Engineer: The target is the LexA repressor from Longispora, possibly just one domain of it: MIELLTDTRREVLATIAGYTRSHGYPPSLREVAASTGLSTTTTDYHLRRLANGGYVRRDYGRSRSLVLTDLGSAVAL

The starting antibody Fv, numbered sequentially along each chain, is: VH: EVQLQESGPSLVKPSQTLSLTCSVTGDSSSSFRWSWIRKFPGNKLEYMGYILNTGLTNYHPSLKSRISITRDTSKNQYYLQLNSVTTEDTATYYCASSTGDVWGAGTTVTVSS VL: DIVLTQSPATLSVTPGDSVSLSCRASQSVIDGLHWYQQKSHESPRLLIKYISTLESGIPSRFSGSGSGTDFTLSINSVETEDFGMYFCQQNFDKLPTFGGGTKLEIK

Modelled complex:
Amino acid sequence: MIELLTDTRREVLATIAGYTRSHGYPPSLREVAASTGLSTTTTDYHLRRLANGGYVRRDYGRSRSLVLTDLGSAVAL
Amino acid sequence: EVQLQESGPSLVKPSQTLSLTCSVTGDSSSSFRWSWIRKFPGNKLEYMGYILNTGLTNYHPSLKSRISITRDTSKNQYYLQLNSVTTEDTATYYCASSTGDVWGAGTTVTVSS
Amino acid sequence: DIVLTQSPATLSVTPGDSVSLSCRASQSVIDGLHWYQQKSHESPRLLIKYISTLESGIPSRFSGSGSGTDFTLSINSVETEDFGMYFCQQNFDKLPTFGGGTKLEIK
Repeated sequence: MIELLTDTRREVLATIAGYTRSHGYPPSLREVAASTGLSTTTTDYHLRRLANGGYVRRDYGRSRSLVLTDLGSAVAL
Repeated sequence: EVQLQESGPSLVKPSQTLSLTCSVTGDSSSSFRWSWIRKFPGNKLEYMGYILNTGLTNYHPSLKSRISITRDTSKNQYYLQLNSVTTEDTATYYCASSTGDVWGAGTTVTVSS
Repeated sequence: DIVLTQSPATLSVTPGDSVSLSCRASQSVIDGLHWYQQKSHESPRLLIKYISTLESGIPSRFSGSGSGTDFTLSINSVETEDFGMYFCQQNFDKLPTFGGGTKLEIK
């Protein structure tokens, strides 16, 4: 019925969580795109859907500002 | 530059399990997604599924009950296992990296008694 | 799943003709649309990524256009080496999918 997350958006979340855990800071948009096999335009679309769903927050004027919410972190596990 | 090569049996009997290996050589550091795709007689391509470097997998809905894609990072190898094959699984099987910019040469598998 | 419908199924042309191949998606794929060529006895080869970006080493007679759900691969002045299968592929959401293909054949 309601599909808040697709397999692709789950992969985006997992990518952000894994990168942040291993580096200590979040990935850039380009790094998420490369790691998921998507363009930056498509990746941005999915990030906007995730932000609207309450899974991530970001500062659009700042690189590496992706932060998983508690909900996003729980789903990325 | 990354290079991919498929290996495995060319003939499998119905109801058996098809097992294929994708061996990766060269610089794979920029590749994150490892895919299996097959081409049927009649020139139709089917994207079977992939595994990410994170270990996450995604499979074609019609194959979910019988497909498994796994990896051995120490050997830089990726594996396809397809259970309970039928003659309709006869195809050329390819592995591919990332967005499909690098493909193996393909291996033809015939399912026949 | 996102369904890609390619037309025509077969396109018979003489070398030197210019042709257009169509791909239509069942939903918007934004820019996640790619084109592959597969000649007999070869692996698929990426021609164009993200609708219109030519892959390195691909001749400039190939071009891609379109948006949203409706996409076109164009070949200006077909050469004999261009005959074979052409597939569109989406990599936007869910599992990537291929179109049914267009066979480009001589005559």

Analyst: Every structure and binding verdict here comes from prediction, not measurement.

Engineer: The first trial is VL G32A, in CDR-L1, where the glycine only grazes target T42. Does it make the antibody stick better?

Analyst: No, predicted binding is far worse, and no reliable complex emerges. There may be too little room here for even a methyl group, or the loop may need glycine's flexibility. The starting design remains the reference.

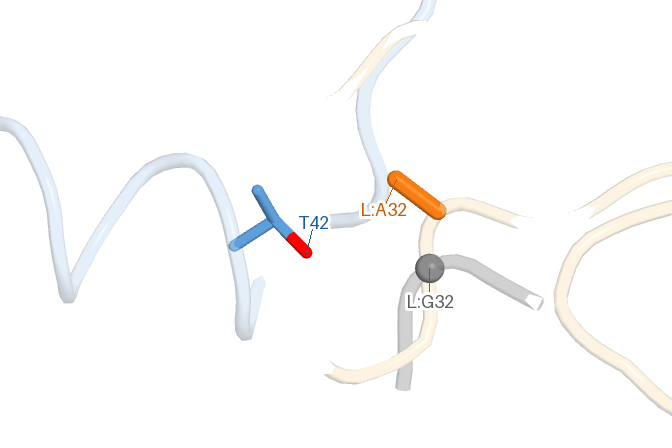
VL G32A beside target T42, with the old side chain gray, the new one orange and target residues blue. Each close-up shows one of several predicted models, with close polar atoms joined by dashes; the text goes by what most predictions agree on, which may be fewer bonds.

Engineer: VL I30 rests on target Y45. VL F92, in CDR-L3, lies against T42 and Y45, and its backbone hydrogen-bonds to H46. Should VL I30V with F92L go into affinity maturation?

Analyst: No, the pair is predicted to undermine binding severely, leaving no dependable pose. Trimming both side chains may leave Y45 poorly covered in this design, though their effects can't be separated.

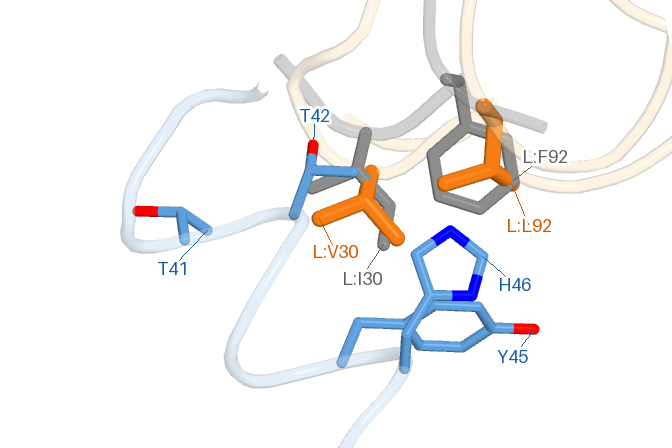
VL F92L and I30V with target T41, T42, Y45 and H46.

Engineer: Next, VL I30V joins VL Y50E and D93E. VL Y50 touches target S39. VL D93 hydrogen-bonds to T6 and T8, touches H46 and forms a salt bridge with R9. Better, worse or tie?

Analyst: Better, by prediction, so this becomes the reference. VL V30 still meets Y45, VL E50 meets S39, and VL F92 adds side-chain contact with H46. Yet VL E93 holds only T6, while VH N58 loosens from D7 and VL K94 from T6. The contacts don't explain the gain.

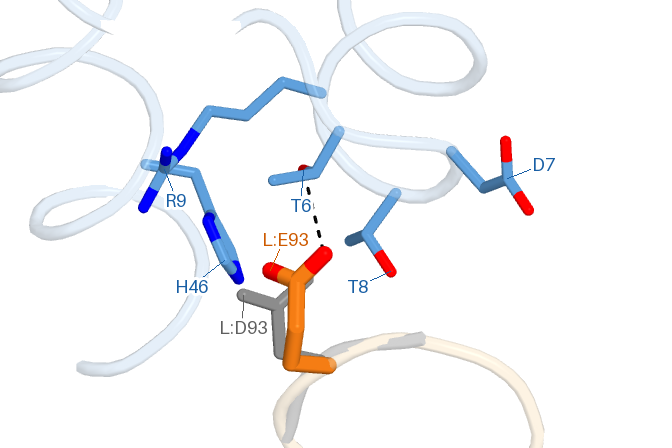
VL D93E with target T6, D7, T8, R9 and H46.

Engineer: With VL E93 bonded only to target T6, does reverting it, VL E93D, make the antibody attach better?

Analyst: Yes, it is expected to attach better, and the reference now carries it. Aspartate recovers the T8 hydrogen bond, the H46 contact and the R9 salt bridge. In this setting the shorter side chain seems to place its charge more usefully. That suggests the previous gain comes from VL I30V, Y50E or both.

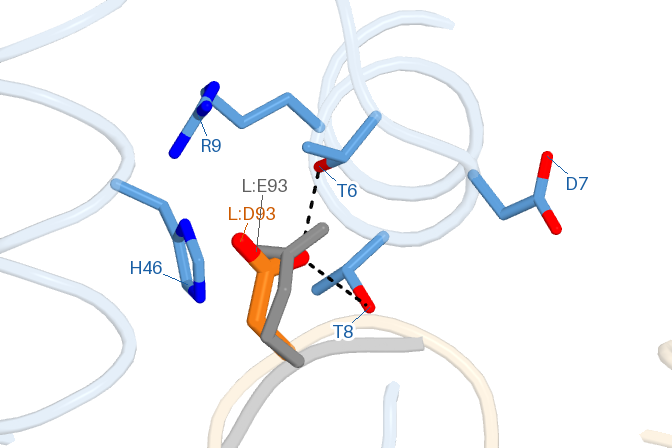
VL E93D with target T6, D7, T8, R9 and H46.

Engineer: VH R33 hydrogen-bonds to the backbone of target T36, VH Y50 to E11, and VL F92 covers T42, Y45 and H46. Do VH R33Q, VH Y50N and VL F92L together improve binding?

Analyst: No, modelled binding drops sharply, with no trustworthy docking, so we keep the reference. The shorter VH side chains may fail to reach their partners, but no single mutation can be blamed.

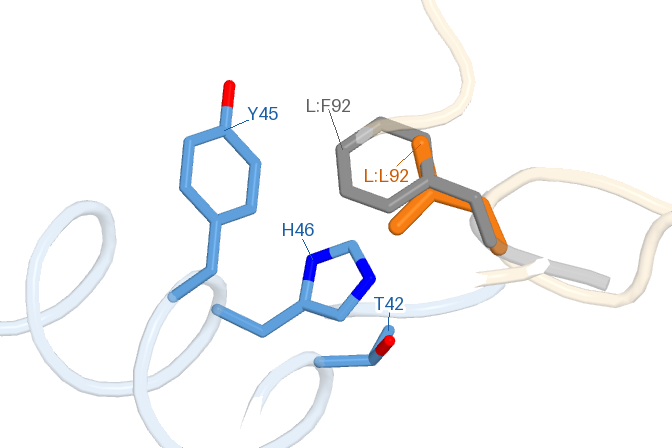
VL F92L with target T42, Y45 and H46.

Engineer: Should we take forward VL V30Y, G32D, F92Q and D93Q? The old residues meet target Y45, the edge of T42, the T42/Y45/H46 patch and T6/T8/R9/H46, respectively.

Analyst: No, predicted binding suffers badly and the placement becomes uncertain. Glutamine at VL 93 cannot form a salt bridge with R9, and aspartate may crowd the glycine's spot. Either could contribute, as could the other two mutations.

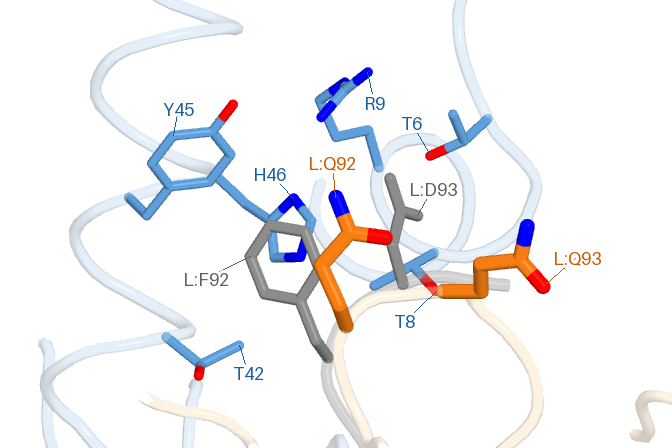
VL F92Q and D93Q, overlaid on the reference pose, with target T6, T8, R9, T42, Y45 and H46.

Engineer: How would you tag VH R33Y, Y50F and N58Y? The first two positions bond to target T36 and E11, while VH N58 just brushes D7 and E11.

Analyst: Much worse in the prediction, without a credible complex. Phenylalanine lacks the hydroxyl that bonds to E11, and losing arginine removes a positive charge near an acidic surface. Both are plausible causes, but neither is isolated.

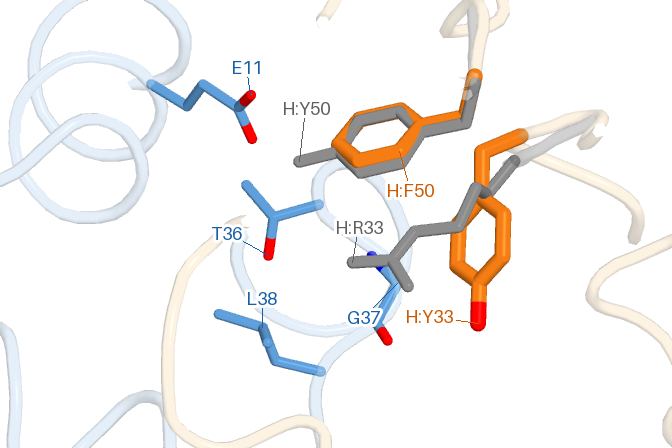
VH R33Y and Y50F, overlaid on the reference pose, with target E11, T36, G37 and L38.

Engineer: Now VH T54N and L56W, in CDR-H2, with VL D93E and K94F. VH T54 has no steady contact and VH L56 touches target E11. VL D93 holds T6, T8, R9 and H46, while VL K94 bonds to T8 through its backbone. Does this attach better?

Analyst: Yes, the prediction improves, and all four enter the reference. VH W56 spreads over R10, E11, A14 and A76, and VH N54 skims A14. VL F94 keeps the backbone bond and nestles against T8, E11 and L38. VL E93 retains T8 and R9. Elsewhere, VH N58 gains a hydrogen bond to D7, and VH F32 trades A34 for T36 and G37. The two new aromatics probably bury more surface, though the credit belongs to the set.

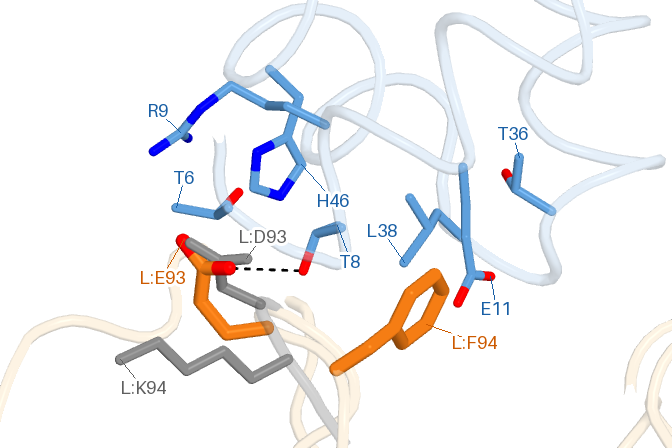
VL D93E and K94F with target T6, T8, R9, E11, T36, L38 and H46.

Engineer: VH F32 lies along target S35, T36 and G37. VL D31 hydrogen-bonds to S39 and T42, and VL F94 contacts T8, E11 and L38. Do VH F32Y, VL D31Q and VL F94V help it stick?

Analyst: No, computed binding is far weaker. VH Y32 moves to A34, VL Q31 loses both hydrogen bonds and just touches T41, and VL V94 falls short of L38. The bonds from VH N58 to D7 and VL E93 to R9 also go. A new hydrogen bond from VL E50 to S39 apparently can't compensate.

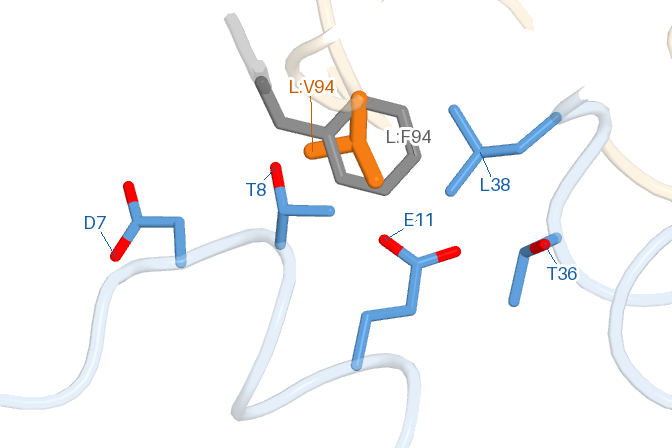
VL F94V with target D7, T8, E11, T36 and L38.

Engineer: VH N58 touches and hydrogen-bonds to target D7. Is VH N58E alone worth including?

Analyst: No, it is predicted to damage binding heavily, and no convincing pose remains. Asparagine can donate a hydrogen bond to D7, whereas glutamate brings a longer, negatively charged side chain that probably repels it.

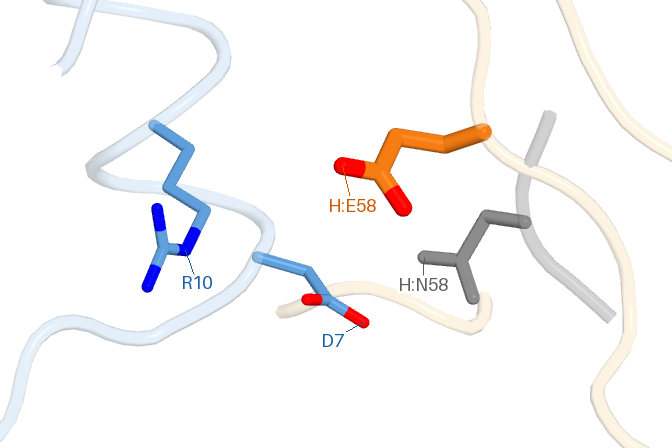
VH N58E with target D7 and R10.

Engineer: Take VL F94Y alone, where the ring sits against target T8, E11 and L38. Better, worse or tie?

Analyst: Worse by a wide predicted margin, with no reliable binding mode. Only a hydroxyl is added, so the ring presumably fits snugly, leaving that polar group without room or a partner. The reference keeps phenylalanine.

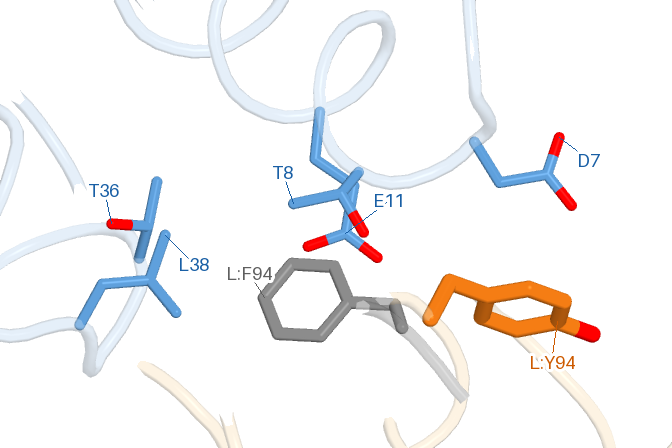
VL F94Y with target D7, T8, E11, T36 and L38.

Engineer: VH F32 still spans target S35 to G37, and VL F92 covers T42, Y45 and H46. After VH F32Q and VL F92L, is attachment better?

Analyst: Yes, modelled attachment is better, making this the reference. VH Q32 touches only S35. VL L92 keeps T42, Y45 and the backbone bond to H46, while VL N91 loses its bond to the G37 backbone. These thinner contacts don't account for the improvement. VL F92L also appears in two earlier unfavorable sets, so its effect may depend on the surrounding residues.

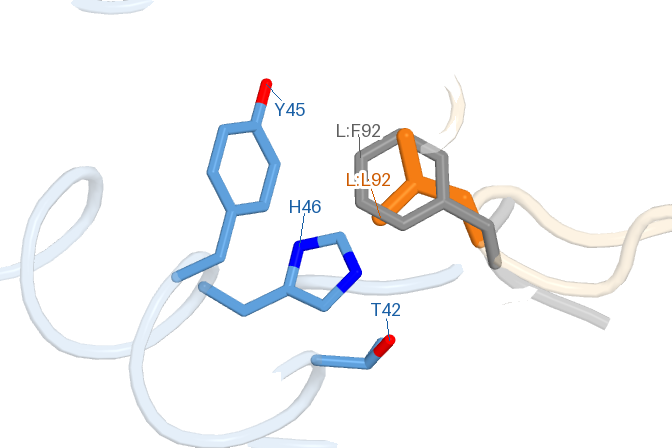
VL F92L with target T42, Y45 and H46.

Engineer: Do VL V30F, L92F, E93D and F94K strengthen binding? Currently VL V30 and L92 share target Y45, VL E93 bonds to T6, T8 and R9, and VL F94 reaches T8, E11 and L38.

Analyst: No, predicted binding falls steeply and the pose shifts. Both new phenylalanines meet Y45, VL D93 keeps the bonds and adds H46, and VL N91 regains G37. But VL K94 retains only its backbone bond to T8. Losing that ring's packing may contribute, as may extra bulk at VL 30.

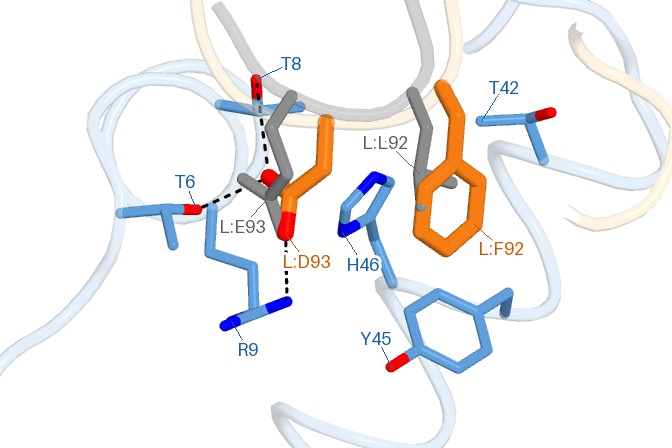
VL E93D and L92F with target T6, T8, R9, T42, Y45 and H46.

Engineer: In the reference, VH W56 rests on target A14, and VL L92 on T42 and Y45. Should VH W56V with VL L92S go forward?

Analyst: No, binding is expected to be much poorer, and the complex is no longer well defined. Both mutations shrink hydrophobic side chains, probably stripping cover from two separate target helices.

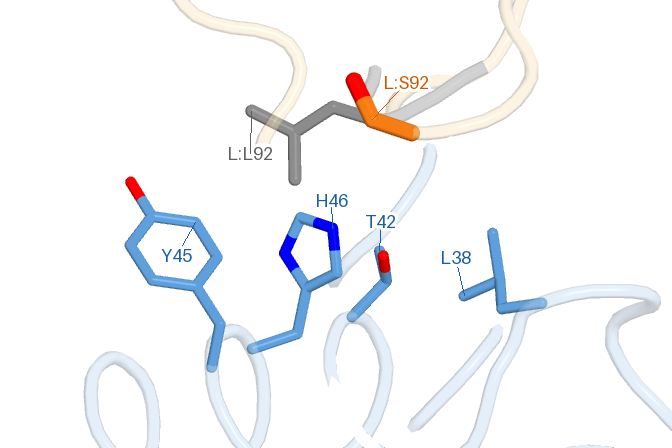
VL L92S with target L38, T42, Y45 and H46.

Engineer: What tag goes on VH N58V with VL G32E and E93D? VH N58 bonds to target D7, VL G32 grazes T42, and VL E93 bonds to T6, T8 and R9.

Analyst: Far worse, as predicted binding goes. VL E32 reaches L38 and T42 and bonds to the S39 backbone. However, VH V58 touches D7 without bonding, VL D93 keeps T6 and gains H46 but loses T8 and R9, and VH R33 releases T36. Fitting glutamate into the glycine's place may disturb these polar anchors.

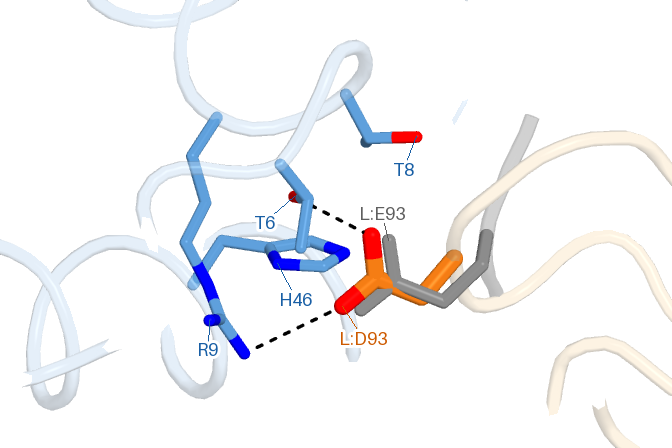
VL E93D with target T6, T8, R9 and H46.

Engineer: Consider VH N58D and S98I with VL E50K and E93D. VH S98, in CDR-H3, skims target G37, VL E50 touches S39, and the other two still hold D7 and T6/T8/R9. Does it attach better?

Analyst: No, the model has it attaching far less well, with no settled pose, so the reference stands. VH D58 again puts an acid beside D7, echoing VH N58E, although the added bulk at VH 98 or charge reversal at VL 50 could also matter.

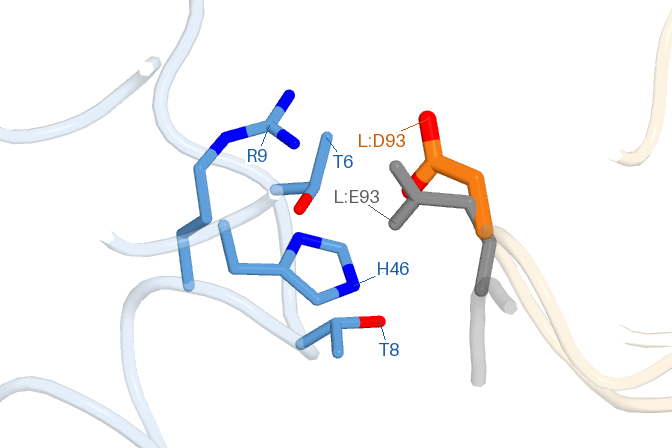
VL E93D, overlaid on the reference pose, with target T6, T8, R9 and H46.

Engineer: Which design is best overall?

Analyst: The current reference, carrying VH F32Q, T54N and L56W, and VL I30V, Y50E, F92L, D93E and K94F. It has a confidently modelled interface and is predicted to bind far better than the start: VH: EVQLQESGPSLVKPSQTLSLTCSVTGDSSSSQRWSWIRKFPGNKLEYMGYILNNGWTNYHPSLKSRISITRDTSKNQYYLQLNSVTTEDTATYYCASSTGDVWGAGTTVTVSS VL: DIVLTQSPATLSVTPGDSVSLSCRASQSVVDGLHWYQQKSHESPRLLIKEISTLESGIPSRFSGSGSGTDFTLSINSVETEDFGMYFCQQNLEFLPTFGGGTKLEIK

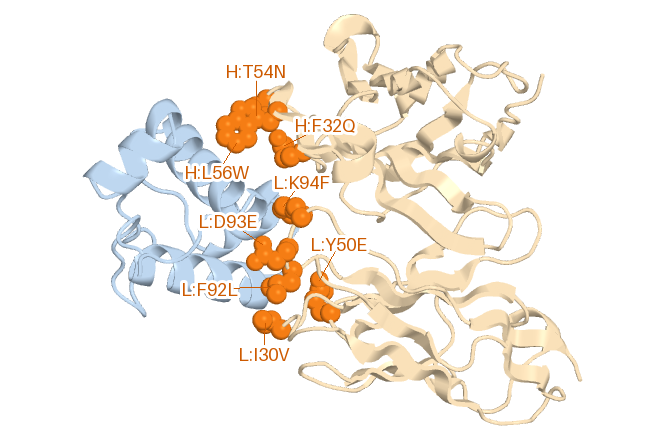
The final complex, with the target pale blue, the antibody pale orange and side chains that differ from the start as orange spheres.

Engineer: What does this target want from a binder?

Analyst: The predictions favor polar partners along its first helix. VH N58 hydrogen-bonds to D7, and VH Y50 to E11. VH R33 forms a salt bridge with E11 and also bonds to the T36 backbone. An acid at VL 93 engages T6, T8 and R9, with the choice of aspartate or glutamate apparently depending on context. VL D31 anchors S39 and T42.

Around those bonds, they favor fitted hydrophobic side chains: phenylalanine at VL 94 against T8, E11 and L38, tryptophan at VH 56 over A14, and valine at VL 30 with leucine at VL 92 against Y45. Most of these preferences rest on combined mutations.

The clearest things to avoid, each seen as a single mutation, are glutamate at VH 58 facing D7, tyrosine at VL 94, and replacing glycine at VL 32, even with alanine.